The target is a ferredoxin, a small iron-sulfur electron carrier. The site considered here combines short helices and loops, with nonpolar patches beside acidic side chains.

Target sequence: MAYVITSPCIDVKDGACVDVCPVDCIYEGGRMFYIQPDECIDCGICESICPVAAIYPDDDLPAEEAPFLAANRAYFGAEVTGLGRPGGASGEKHRRDADHPLIAAAPANPDTKAS

The binder is a nanobody, initially without a reliable predicted position on the target. Its starting sequence: QVQLQESGGGLVQPGGSLRLSCAASGFTDNIFYMSWVRQAPGEGREWVSSILVGSSTTYYDDSVKGRFTIARDNVKNTLYLLMDSLKSDDTAVYYCTTLVAGGGRRPYRYVWGQGTQVTVSS

Folding the sequences together gives this model.
């Protein structure tokens, strides 16, 4: 079981979740953060700290956010970044200016301060 | 406001086919993906399929791959779900939902239709 970052994170990218993750499995993309599901230890701290409530466990994910489960995993695959399982975000080392197509398709939200 | 209206549900025998429609109206410029979600009696909501508006990339739950096809008419702002080889466990209320950009201080939010009933029984 792992946690999943979903639509409220798009163009927000608050970053509190990155700071609290004990295994450093939350990676920065262009418009959203992504959780590496094979590195996640299912601790839930990221969910409790997210100011926009974007993070859910994969077995309690709202049905409308279900595509984000695959999007978080696919971000690390060859179809997006190819990062695989890096073993930790390590600050900016594995930051990519890329997003899964689901997130990349989202129109800009002019009221966000994420960038 | 975006408003969604589903139609096309009905009673069909196992192995049969149906086409559901979801008409979007109102301020539709900020729609970027649309989804079908279903709910069987006494069950939670289950995601069925999604389509990205721009690229027309499609996504399906494993339980419906090869049987259901999602499509969208960008001119009419209408989403379709073509359902073939229907089974009794496809019986549910089918909802259309879309994620739209919020105004003001809101991030993105989901808009839902009222649902259309699909019943598969002999």

Numbering runs sequentially along each chain and follows no antibody scheme. Mutations are always in the binder, whose binding loops are CDR1, CDR2 and CDR3. Each variant is built from and compared with the incumbent, the best design so far. All structures and binding effects are computed estimates that only experiments could confirm.

Q: R106V and Y110K remove one positive charge from CDR3 and add another, at positions with no known contacts. Do they reduce the binder's hold?

A: Yes, the predicted hold is reduced. Neither design docks reliably, so contacts cannot explain why. The starting design stays.

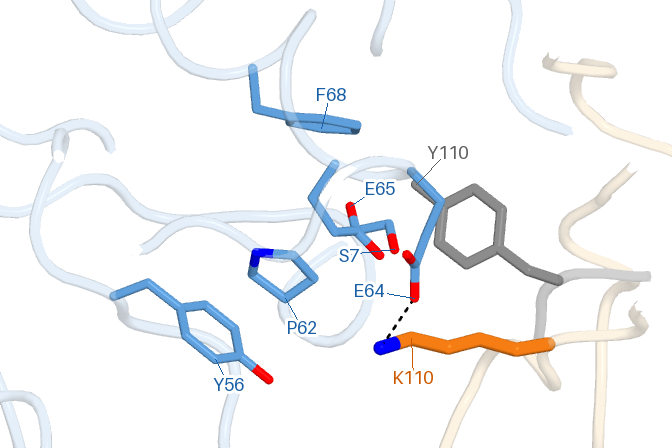
Y110K near target Ser7, Glu64, Glu65 and Phe68, with the old side chain gray, the new one orange and target residues blue. These views use one predicted model apiece and draw its polar contacts as dashes; only those that persist from model to model count as bonds in the text.

Q: F32M in CDR1 and L52I in CDR2 exchange nonpolar side chains whose partners are also unknown. Should we worry about binding?

A: Yes, it is predicted to worsen. There is still no dependable pose to interpret, and both mutations are dropped.

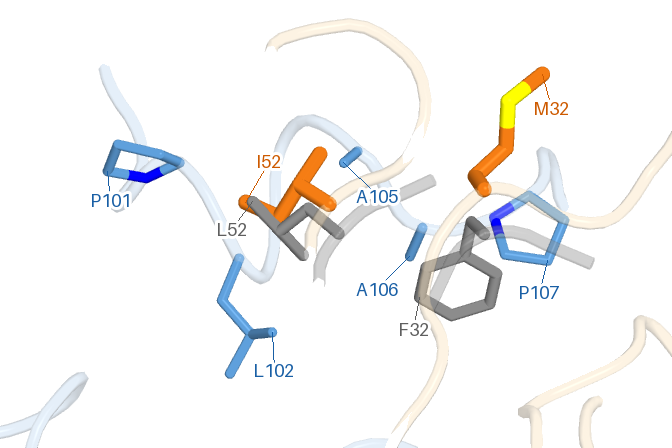
F32M and L52I beside target Pro101, Leu102 and Ala105 to Pro107.

Q: N30G removes a CDR1 side chain and Y33F a nearby hydroxyl, neither with established contacts. What happens to binding?

A: It is predicted to rise sharply, and this variant becomes the incumbent. A clear pose emerges, with Gly30 grazing target Pro107 and Phe33 resting on target Pro67 and Leu102. That nonpolar patch may prefer a ring without a hydroxyl, while glycine may ease the loop's bend. Their shares cannot be separated.

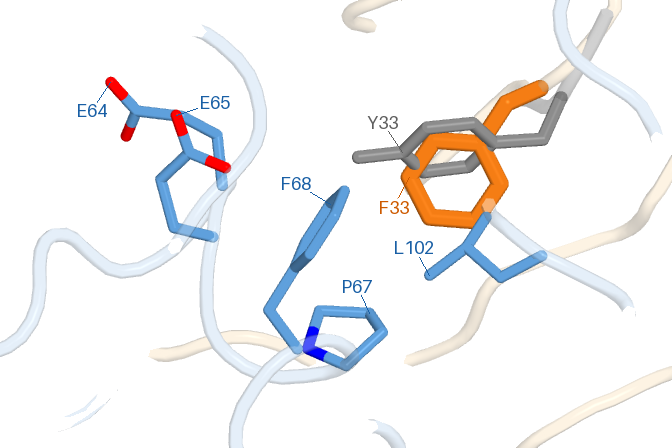
Y33F among target Glu64, Glu65, Pro67, Phe68 and Leu102.

Q: Ser50 in CDR2 brushes target Pro67, and the backbone of Gly104 in CDR3 hydrogen-bonds to target Asp111. Tighter or looser binding after S50A and G104Y?

A: Neither, really, by prediction, so the incumbent stays. Ala50 still brushes Pro67, Tyr104 only skims Asp111, and binder Pro107 leaves target Val12. The lost hydrogen bond seems dispensable here.

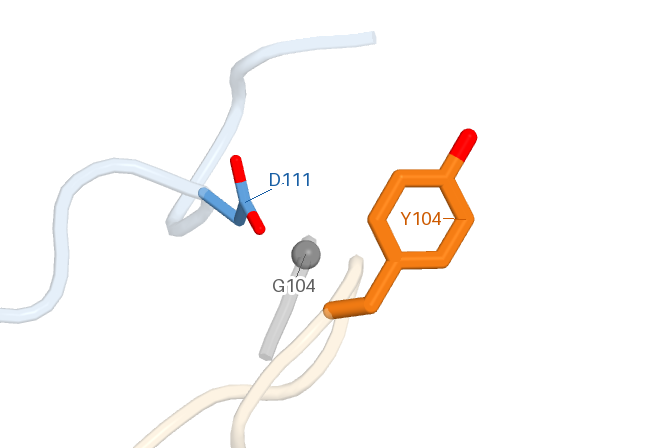
G104Y beside target Asp111.

Q: Leu52 in CDR2 lies against target Pro101 and Leu102, and Leu99 in CDR3 against target Ser7. Is binding better with L52M and L99V?

A: No, it is predicted to be far worse, and both are discarded. The pose becomes uncertain. Flexible methionine or shorter valine may fit less snugly than leucine.

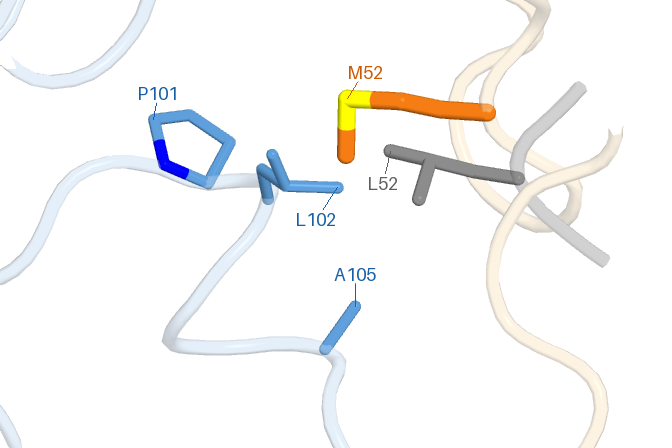
L52M near target Pro101, Leu102 and Ala105.

Q: Gly30 grazes target Pro107. Tyr110 lies against target Glu64 and Glu65, hydrogen-bonding to Glu65 and to the backbone of Glu64. Do G30M and Y110Q make the binder stickier?

A: No, far less sticky in the model, with no settled position. Glutamine can hydrogen-bond but lacks tyrosine's broad ring, and methionine might hinder CDR1. Neither is kept.

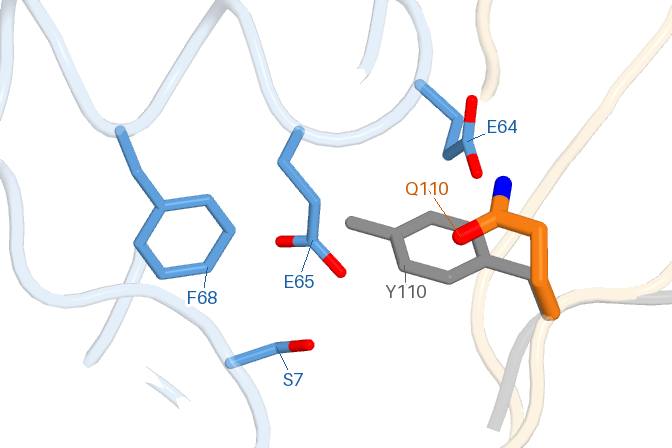
Y110Q near target Ser7, Glu64, Glu65 and Phe68.

Q: G30Y puts a ring where glycine skims target Pro107, and Y110R puts a positive charge where tyrosine meets the target glutamates. Do they reduce the hold?

A: Yes, the computed hold falls greatly, and the incumbent stands. No reliable pose remains. Opposite charge may be a poor substitute for the ring's fit, though bulk at position 30 could also be responsible.

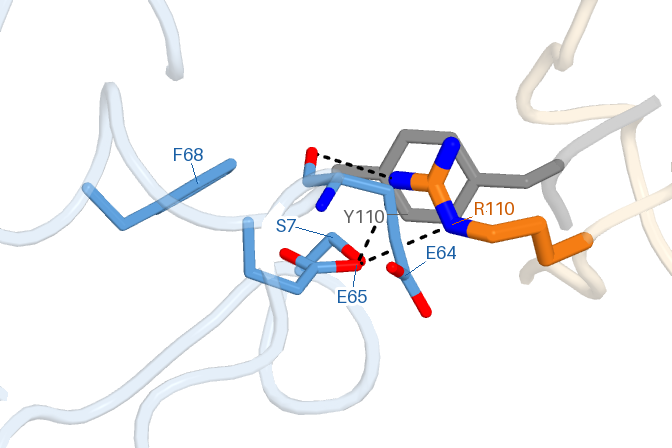
Y110R near target Ser7, Glu64, Glu65 and Phe68.

Q: Phe32 covers target Ala105, Ala106 and Pro107, while Phe33 meets target Pro67 and Leu102. Are F32M and F33L cause for concern?

A: Yes, binding is predicted to worsen greatly, so both rings stay. The variant has no clear placement, suggesting that these patches need a matching shape as well as nonpolar character.

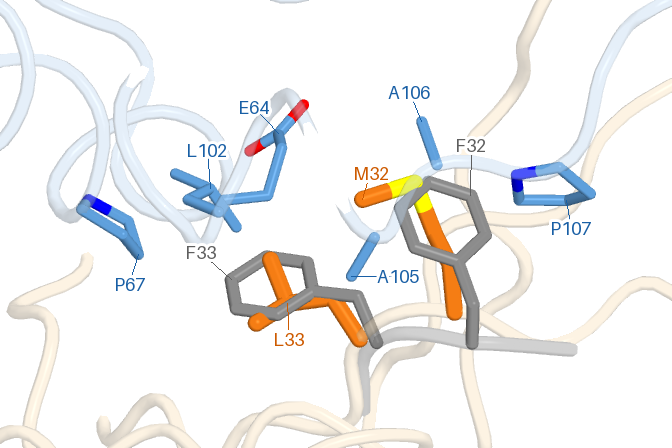
F32M and F33L with target Pro67, Leu102 and Ala105 to Pro107.

Q: Gly104 bonds through its backbone to target Asp111, and Tyr110 engages target Glu64 and Glu65. What happens to binding with G104N and Y110K?

A: It is expected to drop steeply, and the variant is set aside. Its docking is uncertain. Lysine may fail to replace the ring's packing, or asparagine may restrict the loop.

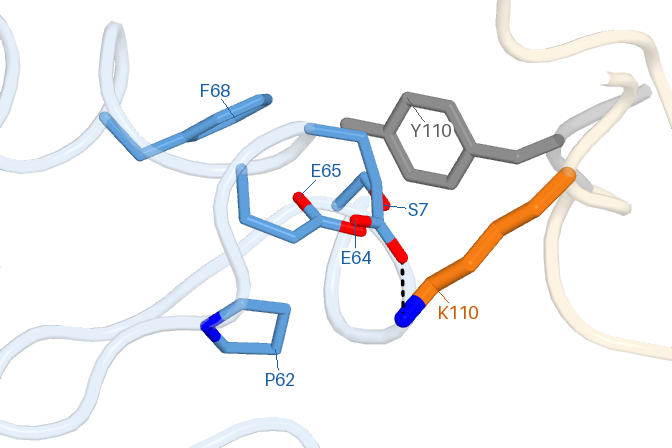
Y110K near target Ser7, Pro62, Glu64, Glu65 and Phe68.

Q: Phe32 rests on target Ala105 to Pro107, and Tyr110 on the target's glutamate pair. Tighter or looser after F32K and Y110S?

A: Much looser, the model predicts, and neither is retained. No dependable pose survives. Lysine probably suits the nonpolar patch poorly, and serine may be too short to reach tyrosine's partners.

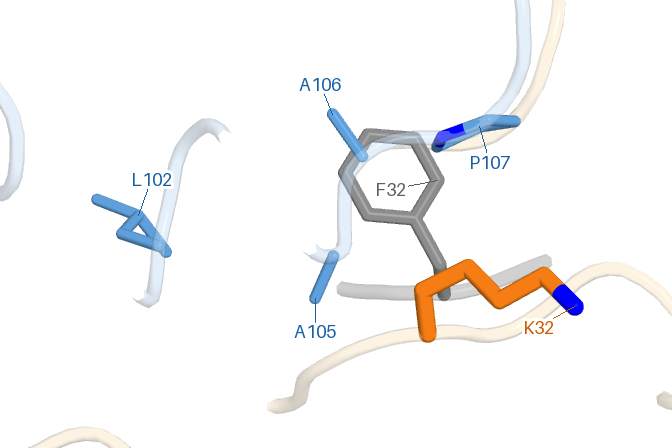
F32K beside target Leu102 and Ala105 to Pro107.

Q: Phe33 touches target Pro67 and Leu102, while Val53 in CDR2 has no consistent partner. Is binding better with F33Y and V53T?

A: No, it is computed to be far worse, leaving the incumbent in place. The pose is again unresolved. A hydroxyl returning to a nonpolar patch is a plausible cause, although Thr53 could act indirectly.

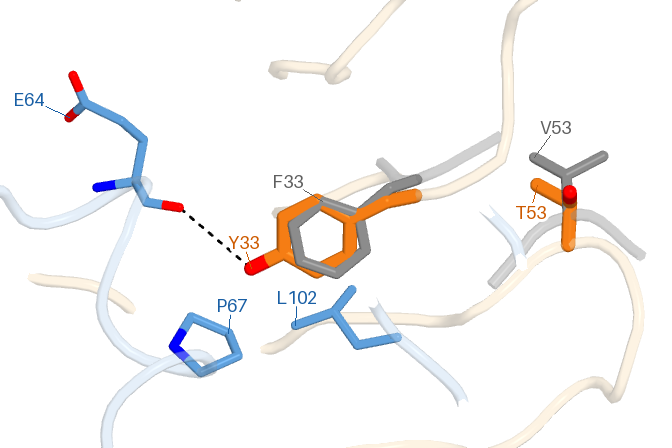
F33Y and V53T with target Glu64, Pro67 and Leu102.

Q: F33Y alters the ring on target Pro67 and Leu102, and Y110R replaces the one on target Glu64 and Glu65. Is this binder stickier?

A: No, it is predicted to be much less sticky and is dropped. It has no trustworthy placement. Both ring contacts may suffer, but neither mutation is tested alone.

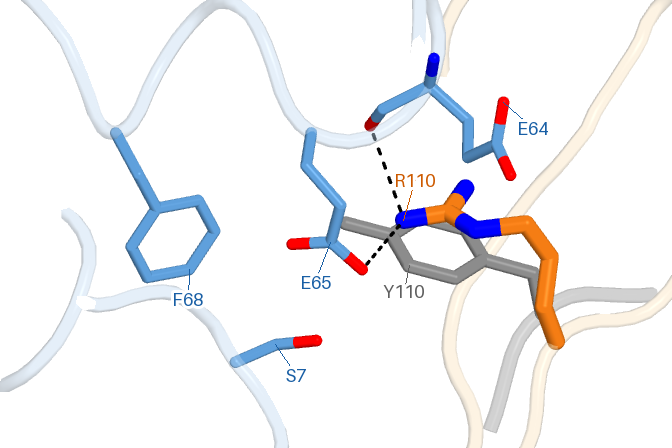
Y110R beside target Ser7, Glu64, Glu65 and Phe68.

Q: In CDR3, binder Pro107 touches target Val12, Asn109 and Thr112. Tyr108 lies against target Ile10 and Ala106 and hydrogen-bonds to target Asp11, Arg31 and the backbone of target Pro107. Do P107L and Y108R reduce the hold?

A: No, the predicted hold becomes much firmer, making this the new incumbent. Leu107 contacts target Asp11, Val12 and Asn109. Arg108 forms a salt bridge with target Asp11, leans on target Ile10, and hydrogen-bonds to the target backbone at Ile10 and Pro107.

Arginine's charge and multiple hydrogen-bond donors plausibly suit this spot, despite the like charge of target Arg31 nearby, but leucine may contribute too. Elsewhere, Phe33 loses target Pro67 and Leu99 loses target Ser7.

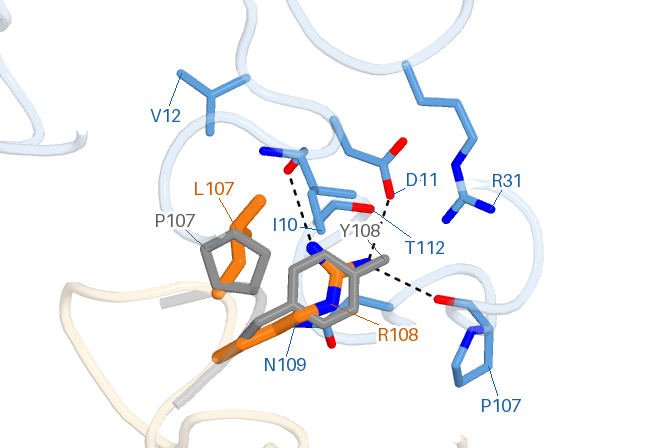
Y108R and P107L among target Ile10, Asp11, Val12, Arg31, Pro107 and Asn109.

Q: Leu52 sits on target Pro101 and Leu102, and Tyr110 on target Glu64 and Glu65. Should L52R and Y110P worry us?

A: Yes, binding is predicted to suffer badly, and both are rejected. The binder's position becomes unclear. Arginine may be too polar for its patch, while proline lacks tyrosine's bonding groups and may distort CDR3.

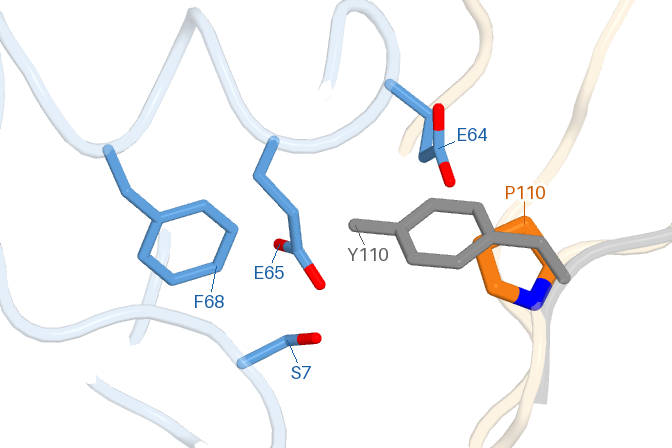
Y110P, with the variant laid onto the earlier design's pose, near target Ser7, Glu64, Glu65 and Phe68.

Q: Phe32 covers target Ala105 to Pro107, and Leu52 meets target Pro101 and Leu102. What happens to binding with F32Y and L52Y?

A: It falls a long way in the prediction, so the incumbent remains. Tyr32 keeps the same partners, but Tyr52 makes no lasting contact. Losing leucine's packing is a likely cost, though the hydroxyl at 32 may also matter.

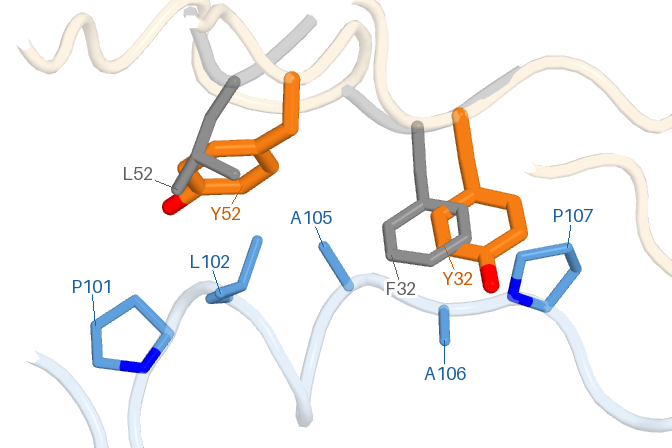
F32Y and L52Y beside target Pro101, Leu102 and Ala105 to Pro107.

Q: Gly102 in CDR3 has no regular partner, while Leu107 touches target Asp11, Val12 and Asn109. Tighter or looser after G102N and L107P?

A: Tighter, by prediction, and both mutations enter the incumbent. Asn102 also lacks a regular partner, but the restored proline now sits against target Pro8 and Val52. Phe33 regains target Pro67 and Leu99 regains target Ser7, while Leu52 loses target Pro101 and Arg108 stops packing against target Ile10. The pair may reshape CDR3 and reseat the binder.

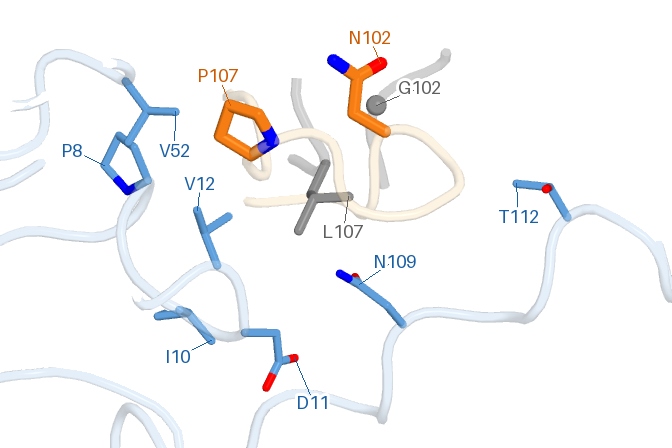
L107P and G102N with target Pro8, Asp11, Val12, Val52 and Asn109.

Q: Phe32 lies on target Ala105 to Pro107, and Leu99 on target Ser7. Do F32S and L99W make the binder stickier?

A: No, far less sticky as modelled, and neither carries forward. Ser32 hydrogen-bonds to the backbone of target Ala105, and Trp99 reaches target Ser7, Ile10, Phe68, Leu102 and Ala106. Binder Leu52, Ala101 and Arg108 gain packing, though Arg108 loses its bond to the backbone of target Ile10. The added contacts may not repay the loss of Phe32, or tryptophan may crowd the interface.

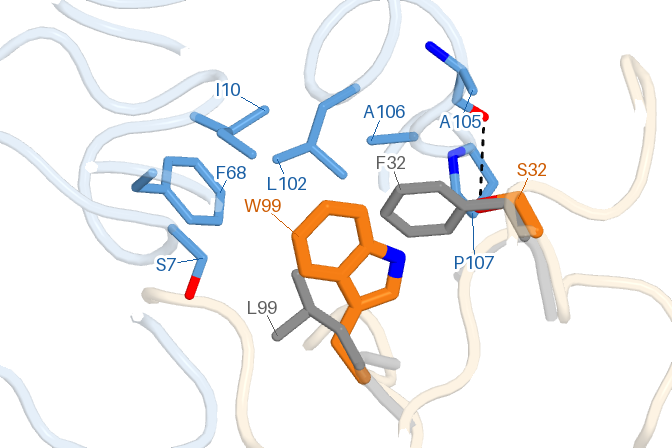
L99W and F32S among target Ser7, Ile10, Phe68, Leu102 and Ala105 to Pro107.

Q: Ser55 in CDR2 has no stable contact, while Arg108 pairs with target Asp11 and bonds to the target backbone at Ile10 and Pro107. Do S55N and R108Y reduce the hold?

A: Yes, the expected hold is greatly reduced, and the incumbent stays. Asn55 finds no stable partner. Tyr108 packs against target Ile10, Asp11 and Ala106 and hydrogen-bonds to target Asp11, Arg31 and the backbone of target Pro107. The missing salt bridge is the likeliest cause, although an effect of S55N is not excluded.

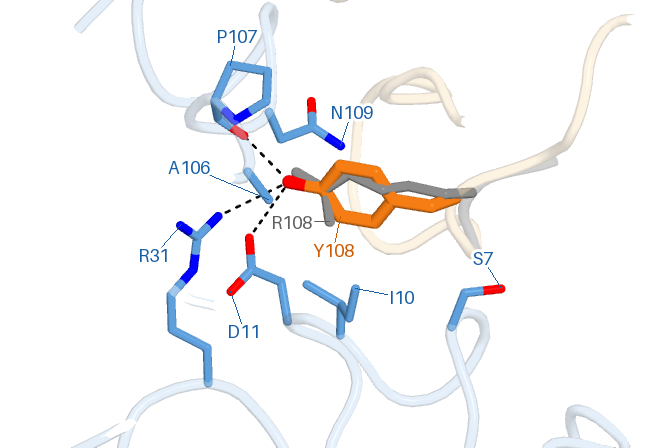
R108Y among target Ile10, Asp11, Arg31, Ala106 and Pro107.

Q: Phe32 covers target Ala105 to Pro107, and the backbone of Gly104 now bonds to target Asn109. Should we fear for binding with F32I and G104S?

A: Yes, it is predicted to worsen sharply, and both are dropped. Ile32 keeps the same partners, while Ser104 loses the bond and just brushes target Pro110 and Asp111. Leu52 regains target Pro101, and Arg108 again packs against target Ile10. Isoleucine may fit less well than a flat ring, or serine may strain the loop; the contacts do not settle which.

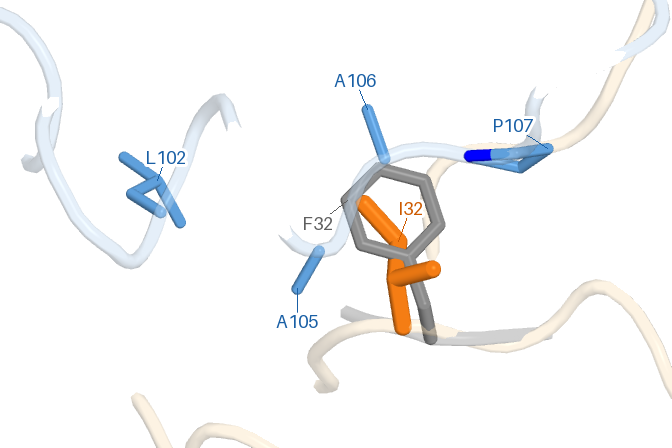
F32I beside target Leu102 and Ala105 to Pro107.

The best design overall carries N30G, Y33F, G102N and Y108R, with binder position 107 back to proline. It is predicted to bind far better than the start, through a confidently modelled interface.

Final sequence: QVQLQESGGGLVQPGGSLRLSCAASGFTDGIFFMSWVRQAPGEGREWVSSILVGSSTTYYDDSVKGRFTIARDNVKNTLYLLMDSLKSDDTAVYYCTTLVANGGRRPRRYVWGQGTQVTVSS

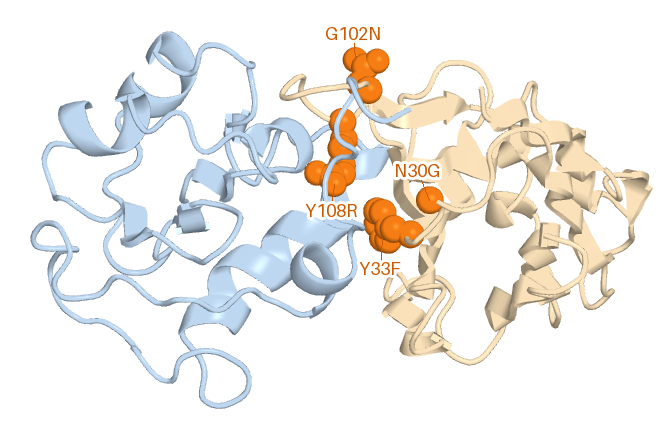
The whole final complex, with the target pale blue, the binder pale orange and side chains that differ from the start as orange spheres.

The predictions favor nonpolar side chains over the target's nonpolar patches: binder Phe32 on target Ala105 to Pro107, Phe33 on target Pro67 and Leu102, and Leu52 on target Leu102. Binder framework residues Val37, Trp47 and Trp112 add packing along the target helix from Ala63 to Pro67.

The acidic spots appear to want different partners. Target Asp11 favors arginine at binder position 108, while target Glu64 and Glu65 favor tyrosine at 110, which both packs and hydrogen-bonds. In support, binder Leu99 meets target Ser7, Ala101 meets target Pro110, Gly104 bonds to target Asn109, and binder Pro107 meets target Pro8 and Val52. Binder Gly30 and Asn102 may help through loop shape.

The predictions argue against replacing binder Phe32, Leu52, Leu99 or Tyr110, restoring the hydroxyl at 33, or giving up the salt bridge at 108. They also caution against assuming that more contacts, or a positive charge beside any acid, will help. Because the mutations all come in pairs, each single-position preference remains an inference.